The target is LYR motif-containing protein 9.

Target sequence: MGLSANGLRDSITTGRQLYKYLLRACKCLPSGASQHYRHSIKQSFKQHINETNPERIKEIIERSLEDADWVLKKYK

Starting minibinder sequence: QPASPEVRRELARKLRELAASGKASAESGKAMAAEMRSRGIPDDNALRNMVNPPPDFTAEDHRDMFLHIARRLER

This is the structural model for those sequences.
Amino acid sequence: MGLSANGLRDSITTGRQLYKYLLRACKCLPSGASQHYRHSIKQSFKQHINETNPERIKEIIERSLEDADWVLKKYK
Amino acid sequence: QPASPEVRRELARKLRELAASGKASAESGKAMAAEMRSRGIPDDNALRNMVNPPPDFTAEDHRDMFLHIARRLER
């Protein structure tokens, strides 16, 4: 079973997977915005790296993906 | 303690009013973020970006960000 780029989003269940996905998504942004959001993503990863509550981790992932969708849509 | 649904609705209403009146800005974003944090909204990327938005944000971008955050508060 392979994960395609389209399927990677649905398989994100950890903070590390979320971090990798968000950094890849930043490559779609203009360089100034990319730099800004990459910094924000790294800060968020540091804040949540030790979270162990599965429900909280799911909430973090869902909110982060929703925010990322908004950002990407804005710079289309 | 997490903000109640009522508090979330009130904060969302305030964000929408600022957006609708053309007052969404870095300045009002800092004020709203401070109020939101004091009323139990957890700090996250959206709040951080409302406080410190990308430097090239236009007035339209600030408005759209406030509307996005308002929408998310009520979910």

All structures and binding effects described here are computed rather than measured.

Introducing p.Asn52Arg into the binder leaves its predicted affinity for the target about the same. Binder Asn52 lies in a loop and makes a backbone hydrogen bond to target His36, a kind of contact that need not depend on the side chain. The arginine variant cannot be placed reliably, so its contacts are unknown. The starting design remains the parent, the best design so far and the basis for the next edit.

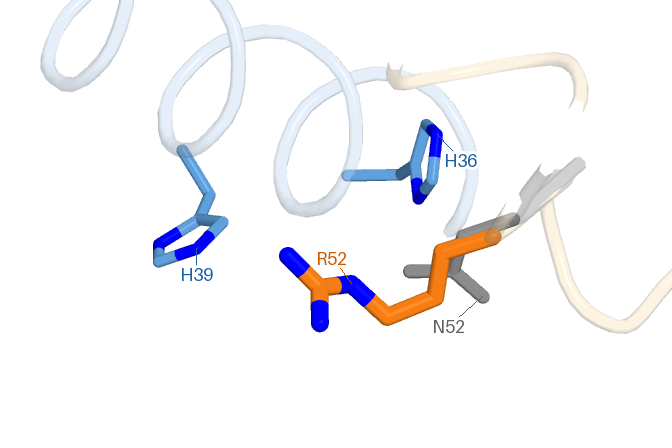
The p.Asn52Arg edit near target His36 and His39, with the old side chain in gray, the new one in orange and target residues in blue. The close-ups each come from a single predicted structure, whose polar contacts are dashed; the discussion ignores those that don't recur across predictions.

Engagement of the target by the p.Leu47His variant is predicted to intensify. Position 47 lies in binder helix 3, where neither leucine nor the more polar histidine makes a consistent contact with the target in this comparison. The contacts therefore do not explain the gain. The variant becomes the parent.

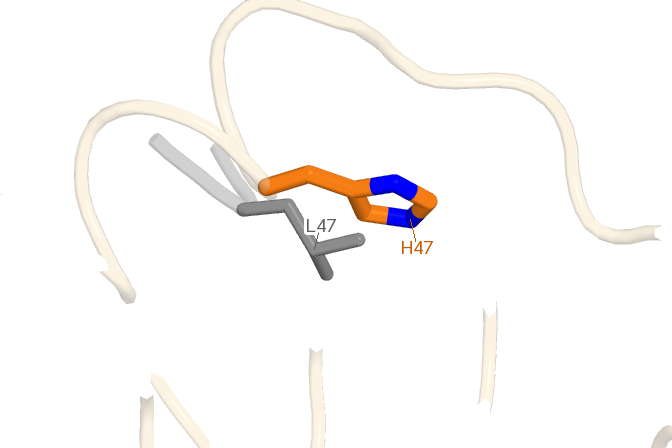
The p.Leu47His edit, with no target residue close enough to be drawn.

The p.Asp64Phe variant is expected to bind far less avidly than the parent. Binder Asp64, in helix 4, forms a salt bridge with target Lys74 in the starting design, while in the parent it just grazes target Trp70. Phenylalanine replaces a small charged group with a rigid ring that may be hard to accommodate, although no dependable model of the complex emerges to show this. The edit is dropped.

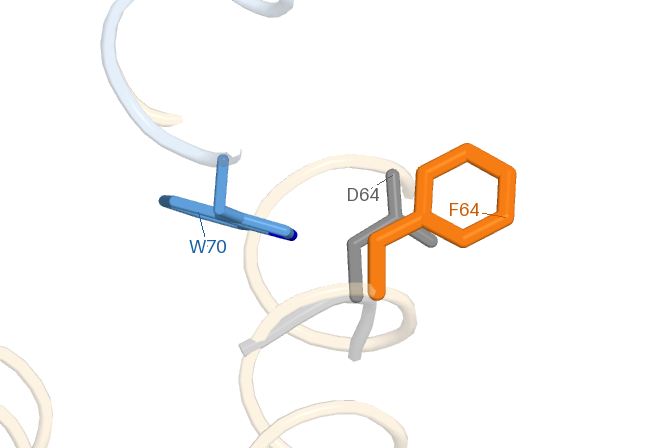
The p.Asp64Phe edit beside target Trp70.

The p.Asp64Ile variant's modelled grip on the target is much looser than the parent's. Aspartate's light contact with target Trp70 again gives way to an unresolved arrangement. Isoleucine has no ring but branches close to the backbone, so bulk near the helix may be the shared difficulty. Aspartate stays.

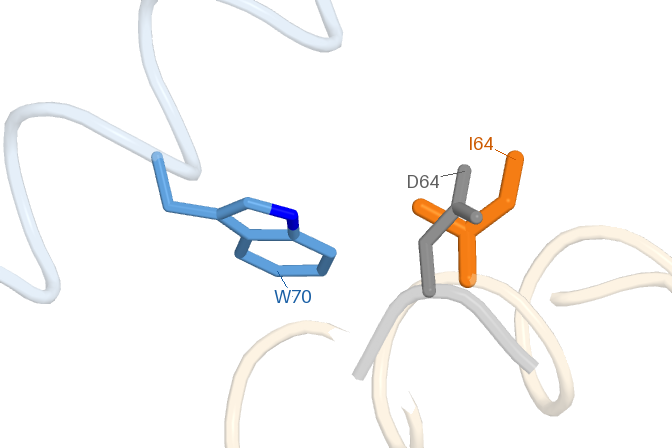
The p.Asp64Ile edit beside target Trp70.

Introducing p.Asp64Tyr greatly decreases the binder's computed affinity. Tyrosine could in principle stack against target Trp70, which aspartate only brushes, but the variant has no trustworthy placement on the target. Adding a polar hydroxyl apparently does not make a ring acceptable here, and the parent is kept.

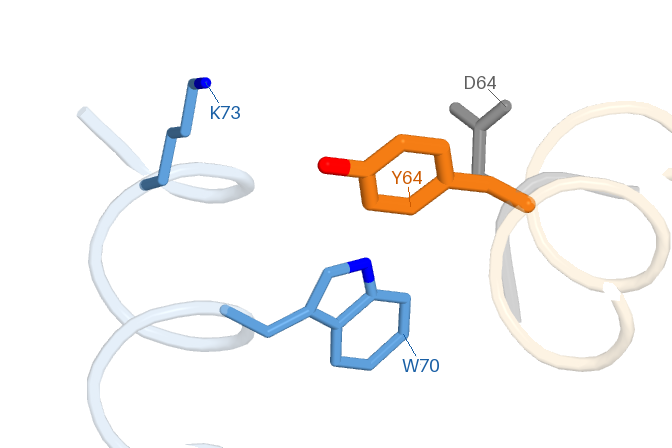
The p.Asp64Tyr edit with target Trp70 and Lys73.

Predicted engagement of the target wanes with p.Arg72Lys. From helix 4, binder Arg72 forms salt bridges with target Glu66 and Asp67. It also lies against target Arg63, despite their like charges, and hydrogen bonds to that residue's backbone. Lysine holds only Asp67, through packing and a salt bridge, while binder Arg48 gains a hydrogen bond to target Ser44. Arginine's broad guanidinium group probably links partners that a single amino group cannot span. Arg72 is retained.

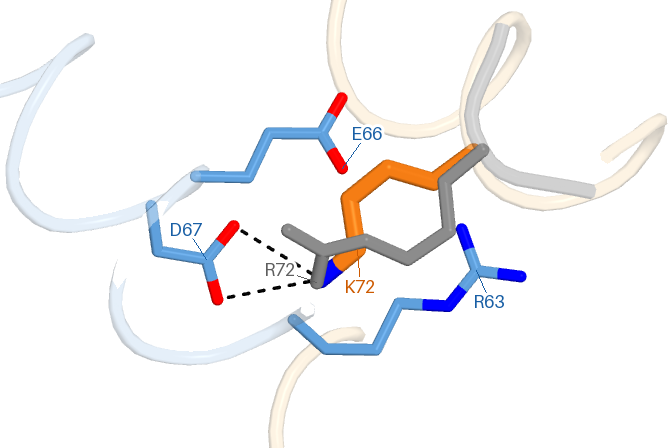
The p.Arg72Lys edit with target Arg63, Glu66 and Asp67.

The p.Asp61Trp variant is predicted to bind about as well as the parent. Binder Asp61, in helix 4, rests against target Lys74 and forms a salt bridge with it. Tryptophan gives up the charge pair but contacts both Lys74 and target Tyr75, while binder Phe57 loses its contact with Lys74. The new packing may roughly repay these losses. The edit is not carried forward.

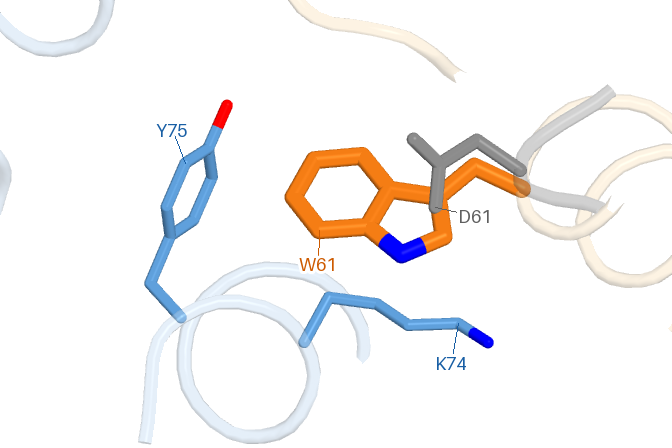
The p.Asp61Trp edit with target Lys74 and Tyr75.

The p.Asn49Ser variant's computed grip is tighter than before. Binder Asn49, in helix 3, hydrogen bonds to target His36 and leans on target Tyr37, whereas serine hydrogen bonds to Tyr37. Elsewhere, binder Asp43 gains a hydrogen bond to target Gln47, and binder Asp44 gains a salt bridge to target Arg56 and packing against target Ile60. The shorter side chain may let this whole segment settle more favorably. The edit joins p.Leu47His in the parent.

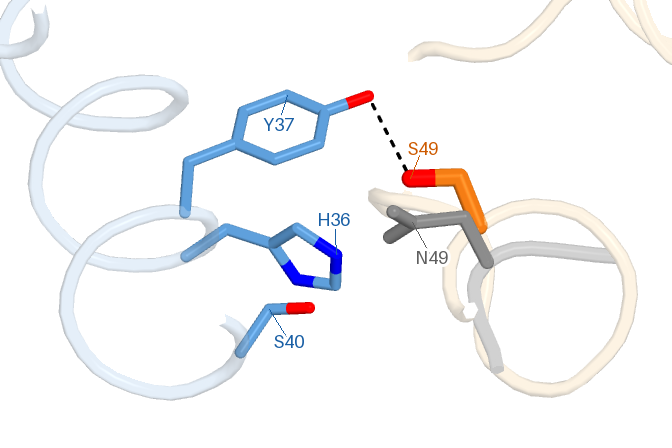
The p.Asn49Ser edit with target His36, Tyr37 and Ser40.

Introducing p.His68Phe sharply decreases predicted affinity. Binder His68, in helix 4, hydrogen bonds to target Asp67 and sits against target Trp70. Phenylalanine touches target Tyr37, Asp67, Trp70 and Val71, but the binder now docks differently. Histidine's pairing of a flat ring with a directional hydrogen bond probably helps set the orientation, and wider nonpolar contact seems a poor substitute. His68 stays.

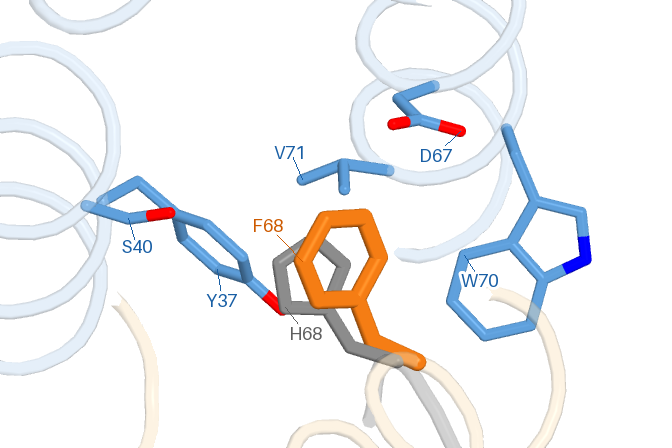
The p.His68Phe edit, with the old binder laid onto the new pose, among target Tyr37, Ser40, Asp67, Trp70 and Val71.

Engagement by the p.Asn45Gln variant is expected to weaken. Binder Asn45, in helix 3, packs against target Arg63, which glutamine only skims. Binder His47 also loses a contact it makes with target Asp67 in this parent, and binder Arg48 loses its hydrogen bond to target Gln47. Since the amide is conserved, the extra methylene is the likely disturbance. The parent is unchanged.

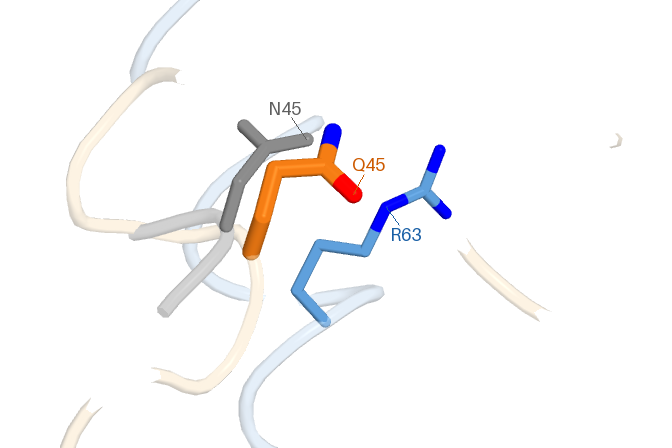
The p.Asn45Gln edit beside target Arg63.

The p.Asp44Glu variant is modelled to bind about as avidly as the parent. At this helix 3 position, aspartate forms salt bridges with target Arg56 and Arg63 and touches target Ile60. Glutamate keeps the Arg56 bridge and lies along target Glu59, Ile60 and Arg63, bringing its negative charge near that of Glu59. Binder Arg48 gains contact with target Gln43, while binder Asn45 loses contact with Arg63. The gains and costs appear to cancel, and Asp44 is kept.

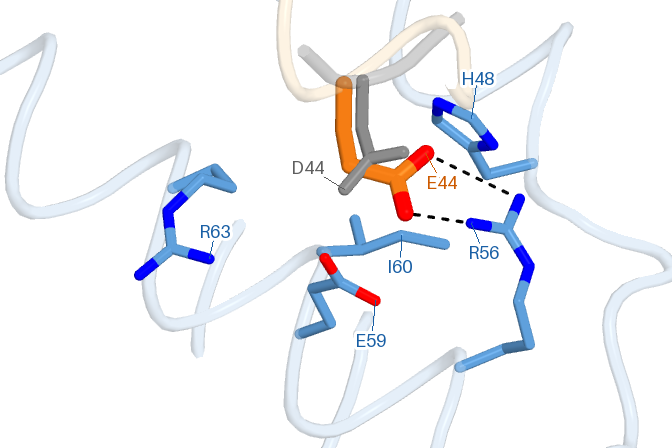
The p.Asp44Glu edit with target His48, Arg56, Glu59, Ile60 and Arg63.

The p.Asp64Glu variant's predicted grip is looser than the parent's. Glutamate makes fuller contact with target Trp70 than aspartate does, but contacts change over in helix 3. Binder Asp44 loses target Arg56 and Ile60 and approaches the like-charged target Asp67, and binder Asn45 leaves target Arg63. New hydrogen bonds, from binder Asn45 to target Ser44 and from the backbone of binder Ala46 to Asp67, seem insufficient compensation. The edit is set aside.

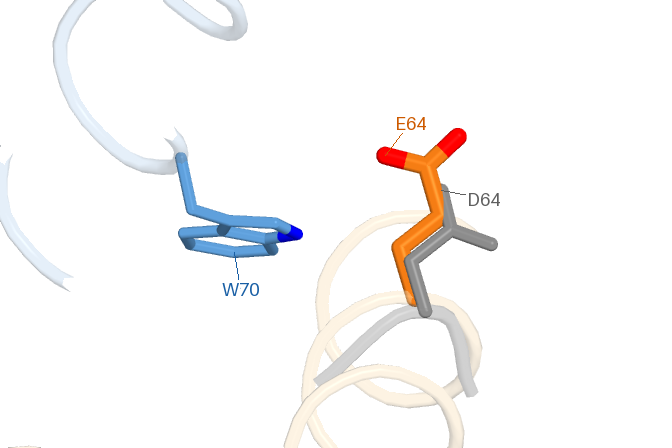
The p.Asp64Glu edit beside target Trp70.

Introducing p.Asp64Met leaves computed affinity essentially unchanged. Like aspartate, methionine makes only glancing contact with target Trp70. Its tolerance suggests that a negative charge is not essential here, at least in this parent. A flexible, neutral chain may avoid both the awkward shape of rings or branches and the displaced charge of glutamate. With nothing gained, Asp64 remains.

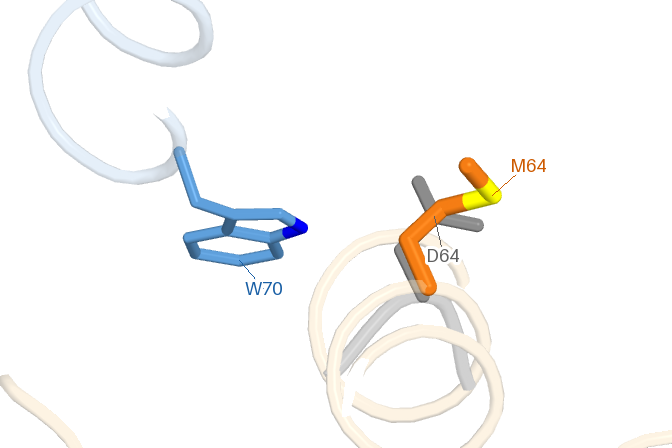
The p.Asp64Met edit beside target Trp70.

Modelled engagement of the target wanes with p.Asp61Met. The salt bridge and packing between binder Asp61 and target Lys74 disappear, and the binder adopts another orientation, with methionine against target Pro30, Gly32, Ala33 and Tyr75. Since the tolerated tryptophan keeps contact with Lys74, that contact may matter more than the charge itself. The edit is discarded.

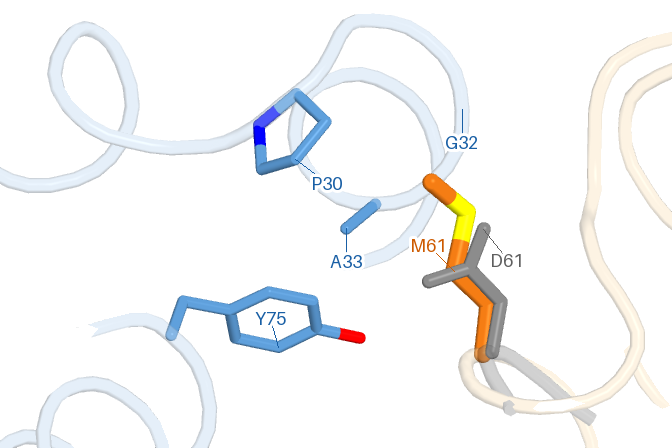
The p.Asp61Met edit, with the old binder laid onto the new pose, near target Pro30, Gly32, Ala33 and Tyr75.

The p.Pro42Tyr variant is predicted to bind far more avidly than the parent. This binder loop position hardly meets the target: proline brushes target Arg56, and tyrosine brushes target Arg63. Its neighbors, however, change partners. Binder Asp43 trades its hydrogen bond to target Gln47 for packing and a salt bridge with Arg63, while binder Asp44 leaves target Arg56 and Ile60 to hydrogen bond with Gln47. Removing proline's backbone constraint may permit this rearrangement. The variant becomes the parent.

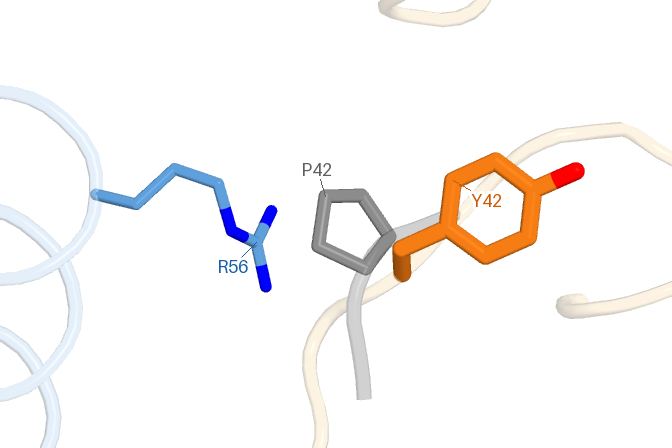
The p.Pro42Tyr edit near target Arg56.

The p.Arg48Ile variant's expected grip is far looser than before. Binder Arg48 reaches from helix 3 across target Ser40 and Ser44 and hydrogen bonds to target Gln47. Isoleucine scarcely reaches the serines, and its side chain cannot hydrogen bond. Binder Asp44 also loses its packing against target Gln47 and His48 and its hydrogen bond to His48, although binder Ser49 gains a bond to target Tyr37. This polar surface appears to suit a long side chain with a polar tip, and Arg48 is retained.

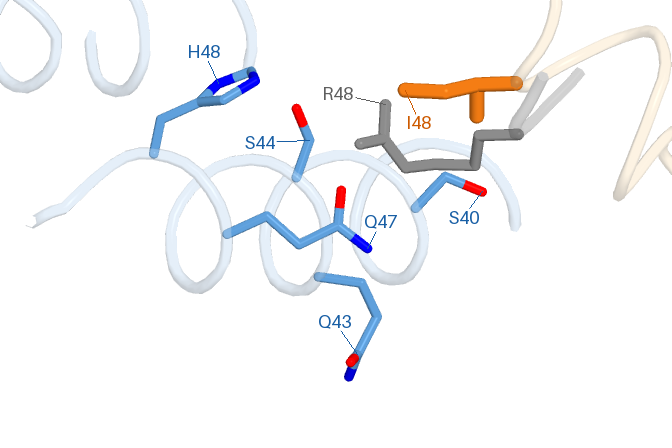
The p.Arg48Ile edit with target Ser40, Gln43, Ser44, Gln47 and His48.

The best design overall is p.Pro42Tyr/p.Leu47His/p.Asn49Ser. It is predicted to bind far better than the starting design, and its interface is modelled with confidence.

Final sequence: QPASPEVRRELARKLRELAASGKASAESGKAMAAEMRSRGIYDDNAHRSMVNPPPDFTAEDHRDMFLHIARRLER

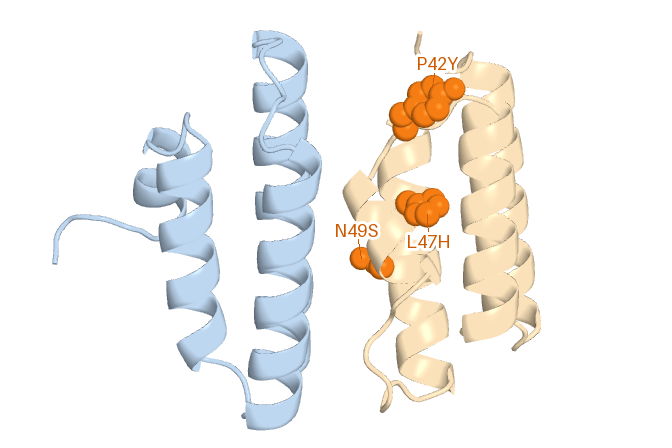
The whole final complex, with the target in pale blue, the binder in pale orange and the side chains that differ from the start as orange spheres.

The predictions favor a binder that meets this target through two largely polar regions. In binder helix 3 and the loop before it, Asp43 pairs with target Arg63, Asp44 hydrogen bonds to target Gln47 and His48, and the short amide of Asn45 bonds to target Ser64 and Asp67. Binder Arg48 supplies both reach and a hydrogen bond donor. Tyrosine at binder position 42, histidine at 47 and a small hydroxyl side chain at 49 are favored, probably in part through indirect effects.

In and around helix 4, the predictions favor histidine at binder position 68 for target Asp67 and Trp70, and arginine at 72 for target Glu66 and Asp67, with binder Arg75 also pairing with Glu66. Binder Phe57 and Met65 provide nonpolar cover for Trp70. Binder Asp61 and Asp64 pair with target Lys74, although tryptophan at 61 and methionine at 64 are each tolerated.

The predictions disfavor aromatic residues, isoleucine or glutamate at binder position 64, methionine at 61, glutamine at 45, lysine at 72, and nonpolar replacements that remove the hydrogen bonds at 48 and 68.